# Side-chain substitutions in a minibinder against plastocyanin

An exposed histidine, one of the copper ligands of the electron carrier plastocyanin, distinguished the target site. Around it lay mostly nonpolar loop residues, bordered by acidic side chains.

Target sequence: IEIKLGGDDGALAFVPGSFTVAAGEKIVFKNNAGFPHNIVFDEDEVPAGVDASKISMSEEDLLNAPGETYAVTLSEKGTYSFYCSPHQGAGMVGKVTVQ

Starting sequence of the 94-residue helical minibinder: LERYLERFERLRRKYLGGEPGALPEHFRLVAEGDLRFINSTRNFKKAEQQVRKFERYFRMYIRLLRDEGLRERMFKLADATVELMREFIRELRQ

The two are predicted to dock like this:
């Protein structure tokens, strides 16, 4: 599954912002439009036993150019919240359910 | 919140005037979002963290601007905006 970082109009959003995947399914975050983005999982909103830092970009790392990607696979079932660090206050947040 | 959004608008006019461009518009959207976040969060540690993220992000981006005049004005605007956000946090903590 491919998730856009930034809407086609440049909106500060993940597209889609909420989705479901199978355990082990590859998730590709692809920088789309607007400005640099990243993906950080919220350590307080991941399934028990999941180390959010191991599935996140560093808060300081960015995908700078359109087309750059960050890929993860999630094996633990449950709901994961994530955000774009510089744009979290502007509402750039998302959620994935692994089933 | 409204008073701080108006002060932010005045800062943008002071340092940028009507300067068009992707970075000035992006700066506006993110700063306004962060002011709203500060207003709503009730978690002052998160609010302060958001100000530090804002500052780090924009100083990095502004440093890369080739237009020296715009770069200088954007640095001044960023510094003034960070101070405005910190003042807002202090007011909300009272």
């Amino acid at each position: 599954i491919e998730i856009k970082l930034g809407g086609d109009d440049g909106a500060l959003a993940f597209v889609p912002g909420s989705f479901t995947v199978a355990a082990g399914e590859k998730i590709v975050f692809k920088n789309n439009a607007g400005f640099p983005h990243n993906i950080v999982f919220d350590e307080d909103e991941v399934p028990a036993g999941v180390d959010a830092s191991k599935i996140s970009m560093s808060e300081e790392d960015l995908l700078n150019a359109p087309g750059e990607t960050y890929a993860v696979t999630l094996s633990e079932k449950g709901t994961y919240s994530f955000y774009c660090s510089p744009h979290q206050g502007a509402g750039m947040v998302g959620k994935v359910t692994v089933q | 919140l409204e008073r701080y959004l108006e002060r932010f608008e005045r800062l943008r006019r002071k340092y940028l005037g009507g300067e068009p461009g992707a970075l000035p518009e992006h700066f506006r959207l993110v700063a306004e979002g962060d002011l709203r976040f500060i207003n709503s969060t009730r978690n002052f540690k998160k609010a302060e963290q958001q100000v530090r993220k804002f500052e780090r992000y924009f100083r990095m981006y502004i440093r890369l601007l080739r237009d020296e005049g715009l770069r200088e004005r954007m640095f001044k605007l960023a510094d003034a905006t960070v101070e405005l956000m910190r003042e807002f946090i202090r007011e909300l903590r009272q």

All structures and binding outcomes described here were computed, and none was measured. Each variant carried substitutions in the binder and was compared with its parent, the working design, meaning the best obtained up to that point. Only improvements were carried forward.

## 1. Position 26

His26→Ser was predicted to be severely damaging. From helix 2, the histidine had rested against target Leu12, Phe35 and His87, hydrogen-bonding to the last. With serine, the binder could not be placed reliably, suggesting that so short a side chain could not replace the ring.

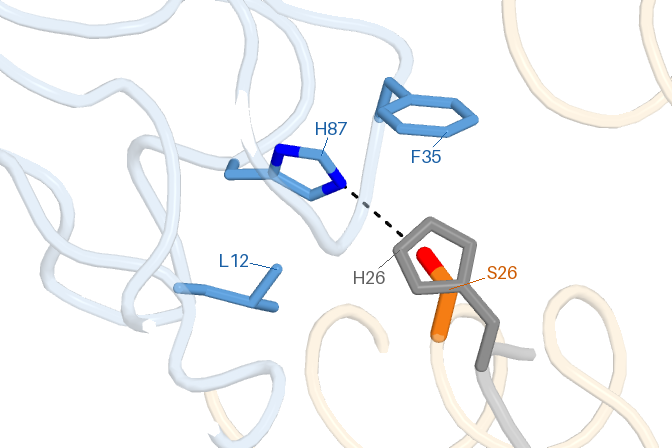
His26→Ser beside target Leu12, Phe35 and His87, with the old side chain gray, the new one orange and target residues blue. Dashes in these pictures mark polar contacts in a single prediction; the text counts only contacts that most of the models share.

## 2. Positions 52 and 56

Arg52→Asp with Arg56→Lys was predicted to be neutral. On helix 3, position 52 made no persistent target contact in either form. Lys56 formed a salt bridge with target Glu60, against which arginine had packed, so a positive charge remained beside that acid.

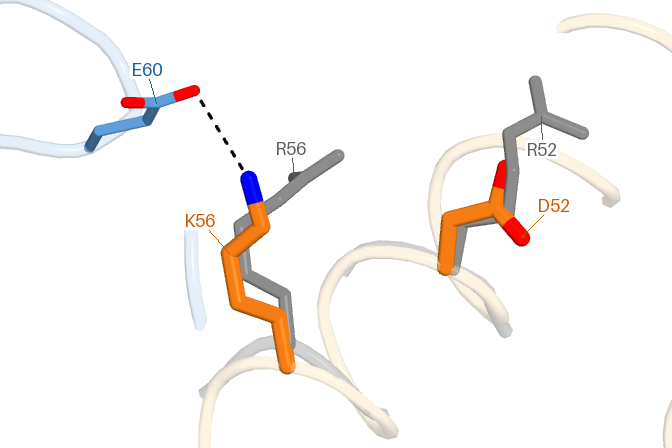
Arg52→Asp and Arg56→Lys, shown with target Glu60.

## 3. Positions 22 and 34

Together, Ala22→Arg and Asp34→Leu were predicted to be deleterious. Both lay on helix 2. Ala22 had grazed target Phe35, whereas arginine packed against target Gly34 and hydrogen-bonded to its backbone. Binder position 34 still brushed target Gly89 but no longer Ala90. Binder Gln50 and Lys53 also gained hydrogen bonds, so the contacts did not explain the decline.

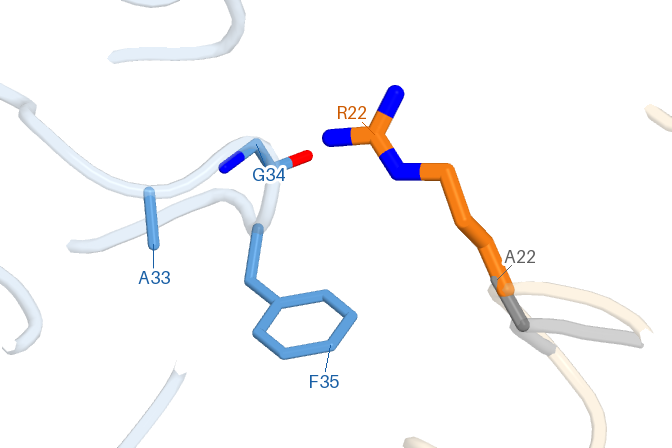
Ala22→Arg beside target Ala33, Gly34 and Phe35.

## 4. Positions 60 and 61

The pairing of Met60→Arg and Tyr61→Lys was predicted to be tolerated. On helix 3, methionine's packing against target Leu62 dwindled to a light touch, and position 61 kept target Pro36 but lost Phe35. A new salt bridge from binder Arg56 to target Glu60 may have compensated.

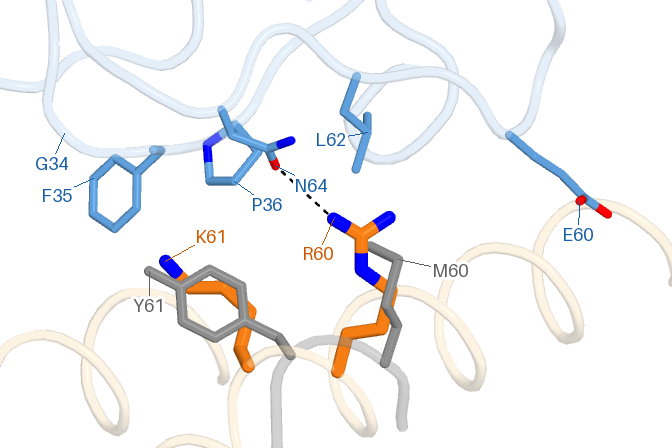
Met60→Arg and Tyr61→Lys near target Phe35, Pro36, Glu60 and Leu62.

## 5. Positions 49 and 53

Gln49→Lys with Lys53→Ile was predicted to be advantageous, and both entered the working design. Lys53 had formed a salt bridge with target Glu59 and a hydrogen bond with target Gln88. Position 49, previously unengaged one turn away on helix 3, took over the bridge, while Ile53 settled against target Ser85 and Pro86.

Binder Gln50 gained hydrogen bonds to target Gln88 and the Ser85 backbone, and binder Phe37 met target Gln88. The pair plausibly added packing without sacrificing charge pairing, although neither substitution could be credited alone.

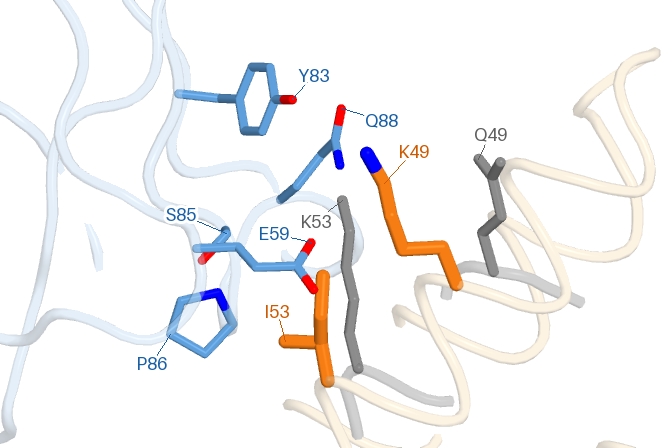
Gln49→Lys and Lys53→Ile near target Glu59, Ser85, Pro86 and Gln88.

## 6. Positions 37 and 57

For Phe37→Tyr with Tyr57→His, the predicted effect was neutral. On helix 2, Tyr37 retained target Gln88 and added Gly89. On helix 3, His57 kept target Pro86 but lost Pro36 and His87, including the hydrogen bond. Both positions remained aromatic, which may have limited the disturbance.

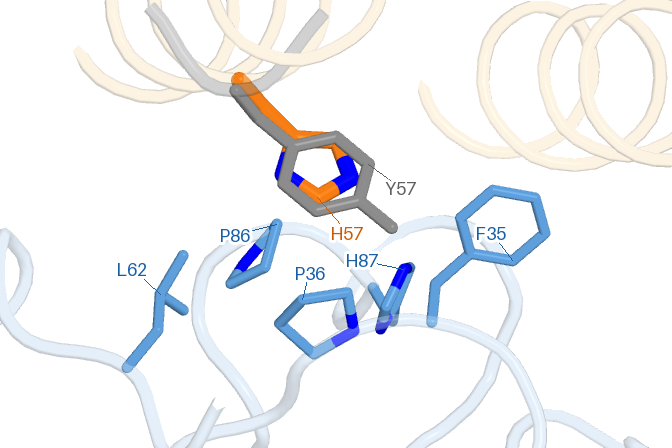
Tyr57→His beside target Pro36, Pro86 and His87.

## 7. Positions 29 and 61

Combining Leu29→Ile and Tyr61→Trp was predicted to be beneficial, and both were retained. Leu29, on helix 2, had packed against target Leu12, whereas isoleucine only skimmed target Leu12 and Ala90. Tryptophan covered target Phe35 and Pro36, as tyrosine had. Elsewhere, binder Lys46 gained a salt bridge to target Asp42, and binder Tyr57 exchanged target Pro36 for Leu62, so the benefit may have been indirect.

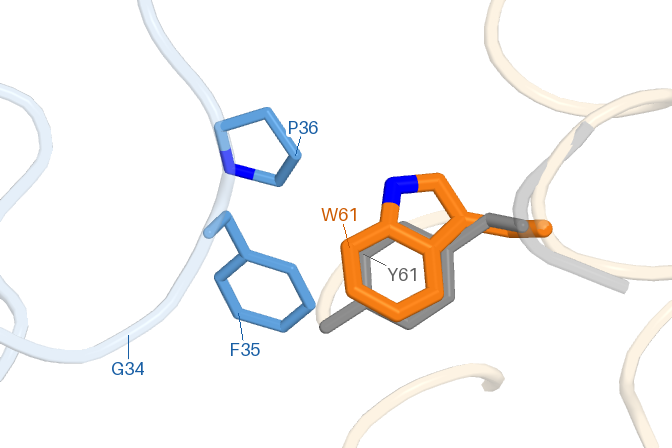
Tyr61→Trp beside target Gly34, Phe35 and Pro36.

## 8. Positions 46 and 53

Lys46→Arg with Ile53→Phe was predicted to be strongly deleterious. On helix 3, Lys46 had paired with target Asp42 and Asp44; arginine kept only the former bridge and hydrogen-bonded to target Gln88. Phe53 lay against target Glu59 and Ser85, leaving Pro86, while binder Lys49 lost its packing against target Glu59. The bulky ring may have crowded this region, but its effect was not isolated.

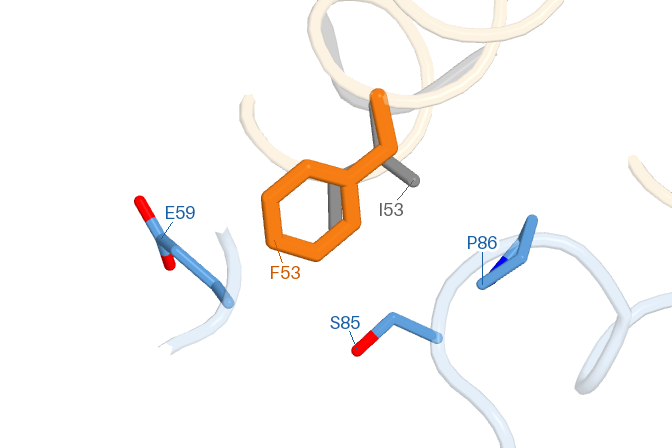
Ile53→Phe beside target Glu59, Ser85 and Pro86.

## 9. Positions 46 and 57

The variant carrying Lys46→Glu and Tyr57→Gln was predicted to be damaging to binding. Charge reversal removed the bridges to target Asp42 and Asp44, which would be expected to repel glutamate. Gln57 retained target Pro86 but lost Leu62 and the hydrogen bond to His87. Either change could have been responsible.

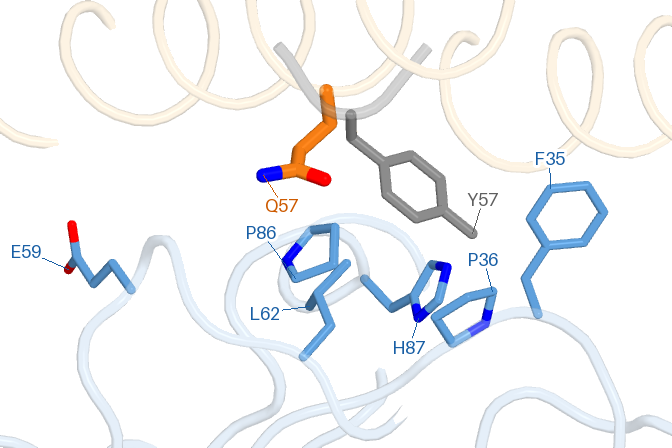
Tyr57→Gln beside target Leu62, Pro86 and His87.

## 10. Position 53

Ile53→Thr was predicted to be tolerated, without benefit. Threonine kept target Ser85 but released Pro86; its similarly branched shape may have sufficed. Binder Tyr57 hydrogen-bonded to the backbone of target Glu59 instead of to His87, and binder Gln50 lost its bond to target Gln88. Neither original bond therefore appeared indispensable.

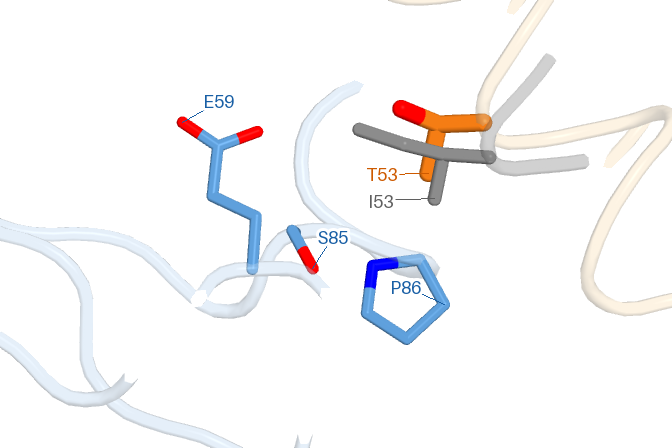
Ile53→Thr near target Glu59, Ser85 and Pro86.

## 11. Positions 53 and 61

Ile53→Lys and Trp61→Tyr, both reversions, were jointly predicted to be deleterious. Lysine hydrogen-bonded to target Gln88 and the Ser85 backbone but left Pro86, while tyrosine held target Pro36 without Phe35. Binder Phe37, Lys46 and Lys49 also lost interactions, which perhaps outweighed the added hydrogen bonds.

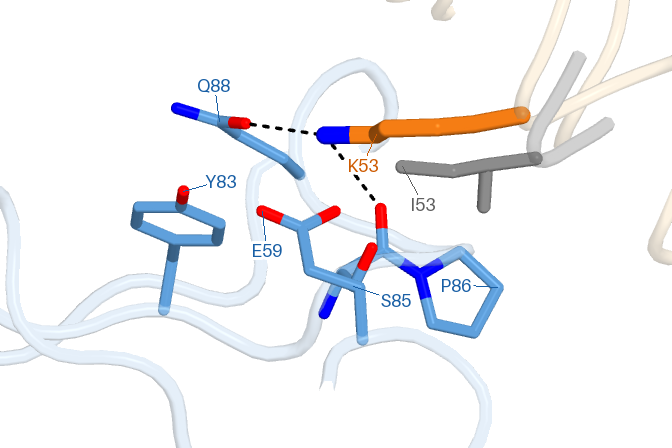
Ile53→Lys near target Glu59, Ser85, Pro86 and Gln88.

## 12. Position 61

Trp61→Gln was predicted to be advantageous and joined the working design. Glutamine stayed against target Pro36 but gave up Phe35, so the contacts offered no clear reason for the gain. A smaller, polar side chain may have suited a partly exposed position.

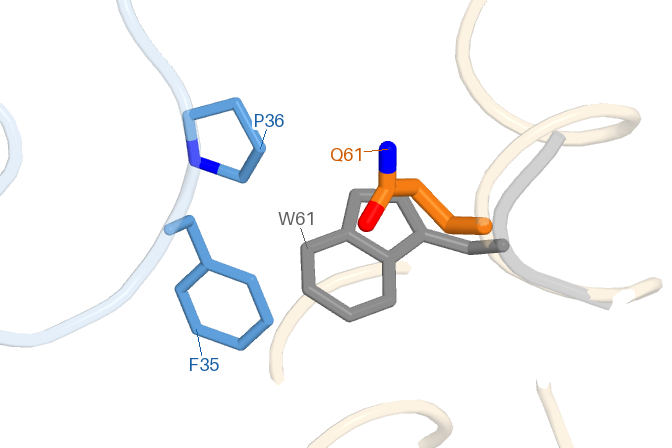
Trp61→Gln beside target Phe35 and Pro36.

## 13. Position 29

Ile29→Val was predicted to be neutral. Both side chains made only glancing contact with target Leu12 and Ala90, so the extra carbon of isoleucine probably contributed little.

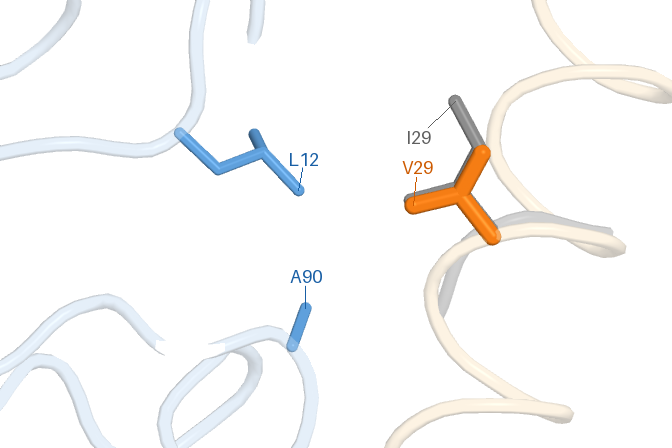
Ile29→Val near target Leu12 and Ala90.

## 14. Position 29

The substitution Ile29→Thr was predicted to be tolerated. The faint contacts with target Leu12 and Ala90 persisted despite the new hydroxyl, suggesting that this position was too peripheral to demand a nonpolar residue.

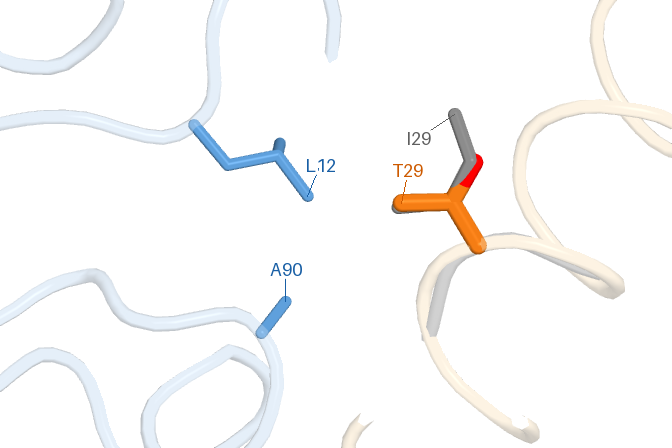
Ile29→Thr beside target Leu12 and Ala90.

## 15. Positions 34 and 57

Asp34→Thr with Tyr57→Trp was predicted to be highly damaging. Binder position 34 remained marginal to the interface. Tryptophan retained target Leu62 and Pro86 and reached Phe35, but lost Pro36 and His87; binder Gln61 also left target Pro36. The larger ring probably fitted poorly, although a contribution from Thr34 could not be excluded.

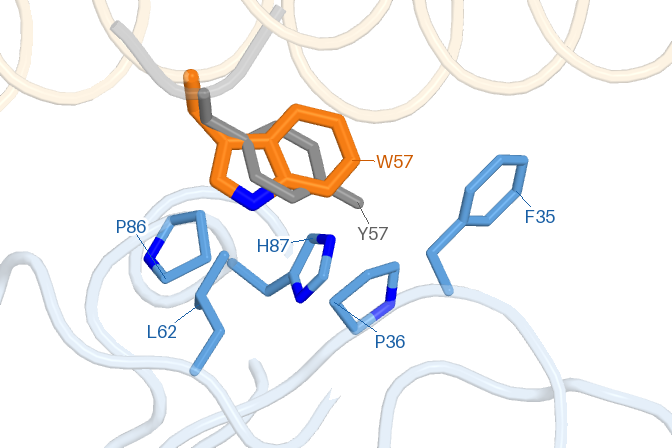
Tyr57→Trp among target Phe35, Pro36, Leu62, Pro86 and His87.

## 16. Position 57

On its own, Tyr57→Asn was predicted to be severely deleterious. Tyrosine had spanned target Pro36, Leu62, Pro86 and His87, whereas asparagine scarcely reached target Leu62 and Pro86. Binder Lys49 and Gln61 lost packing too. Since variants 6 and 10 had tolerated losing the hydrogen bond to target His87, the missing ring was the likelier cause.

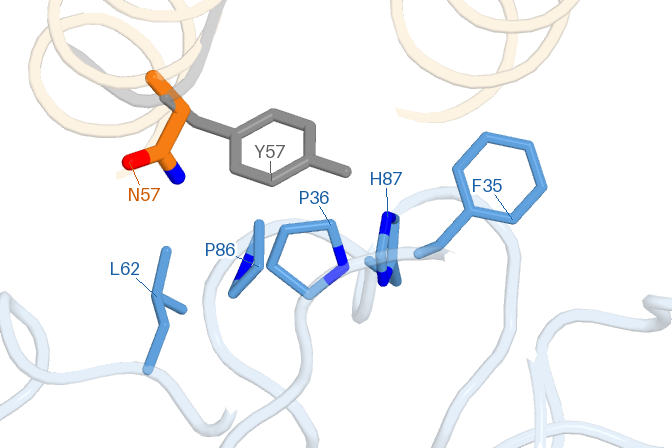
Tyr57→Asn among target Pro36, Leu62, Pro86 and His87.

## 17. Positions 36 and 61

For Arg36→Lys with Gln61→Glu, the predicted effect was damaging. Binder position 36, on helix 2, had no lasting target contact before or after. Glu61 only grazed target Pro36, where glutamine had packed. A negative charge may have been unfavorable near this acidic target, though it was not tested separately.

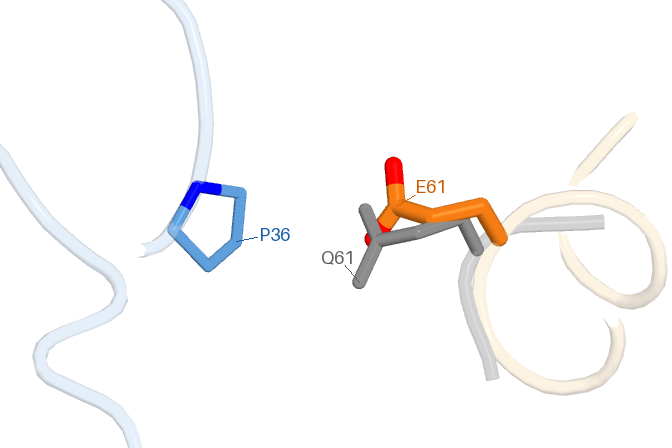
Gln61→Glu beside target Pro36.

## 18. Position 37

Phe37→Thr was predicted to be strongly deleterious. The phenyl ring had lain across target Gln88 and Gly89, but threonine merely brushed the glycine, and binder Gln50 lost its hydrogen bond to target Gln88. Glycine leaves the backbone accessible, and a broad ring probably covered that surface better.

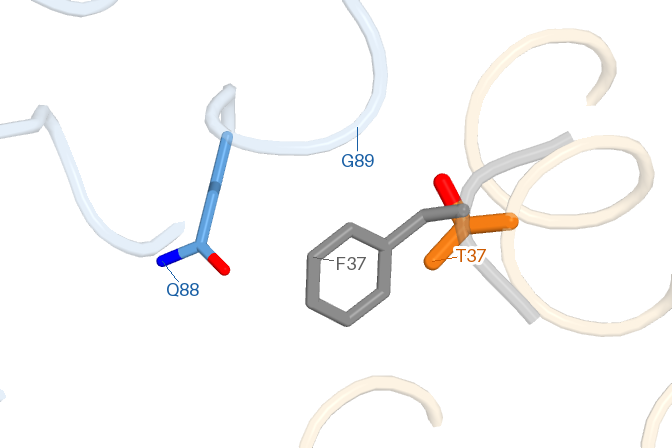
Phe37→Thr beside target Gln88 and Gly89.

## 19. Positions 37 and 46

Phe37→Pro and Lys46→Tyr together were predicted to be severely damaging. No dependable binding arrangement emerged, so new contacts could not be assigned. Proline removed the ring covering target Gln88 and Gly89 and may have distorted helix 2, while tyrosine removed the charge paired with target Asp44.

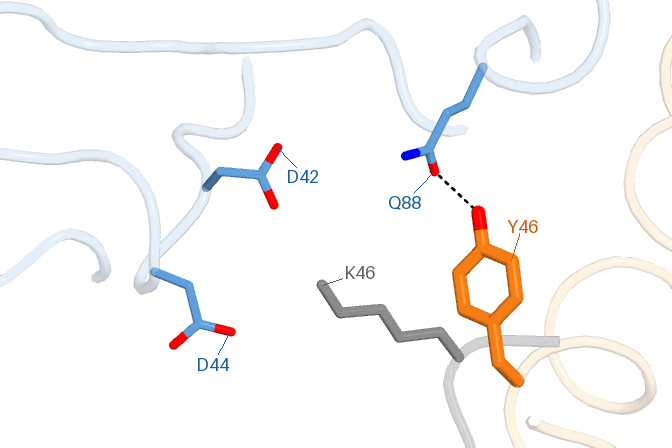
Lys46→Tyr, shown with target Asp42, Asp44 and Gln88.

## The final design and the preferences of the site

Variant 12 was the best overall and was predicted to be far better than the starting design. It carried Leu29→Ile, Gln49→Lys, Lys53→Ile and Tyr61→Gln, the last by way of tryptophan.

Final sequence: LERYLERFERLRRKYLGGEPGALPEHFRIVAEGDLRFINSTRNFKKAEKQVRIFERYFRMQIRLLRDEGLRERMFKLADATVELMREFIRELRQ

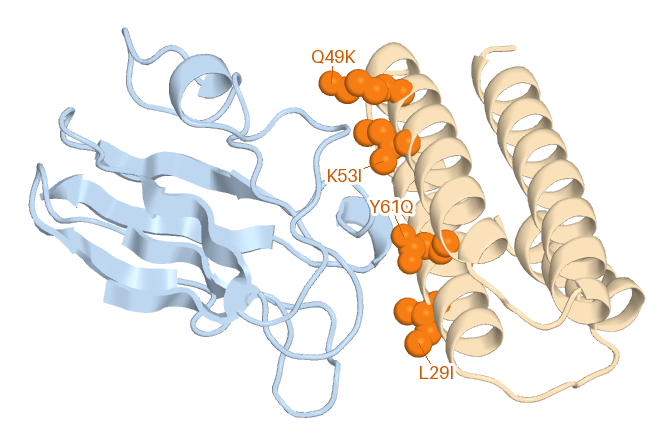
The final complex, with the target pale blue, the binder pale orange and side chains differing from the start as orange spheres.

The predictions favored an interface carried by the binder's rings: His26 against target Leu12, Phe35 and His87; Phe37 over target Gln88 and Gly89; and Tyr57 among target Pro36, Leu62, Pro86 and His87. A small polar replacement at any one of these was very costly, whereas Tyr37 with His57 was tolerated.

Around this core, the favored design placed binder Lys46, Lys49 and Arg56 opposite target Asp44, Glu59 and Glu60, respectively, with binder Gln50 hydrogen-bonding to target Ser85 and Gln88. Binder position 53 suited compact, branched isoleucine or threonine, position 61 did best with uncharged glutamine, and position 29 accepted isoleucine, valine or threonine.

Above all, the predictions argued against removing the core rings. On the less certain evidence of paired substitutions, they also disfavored proline at binder position 37, phenylalanine or lysine at 53, tryptophan at 57, and glutamate at 46 or 61.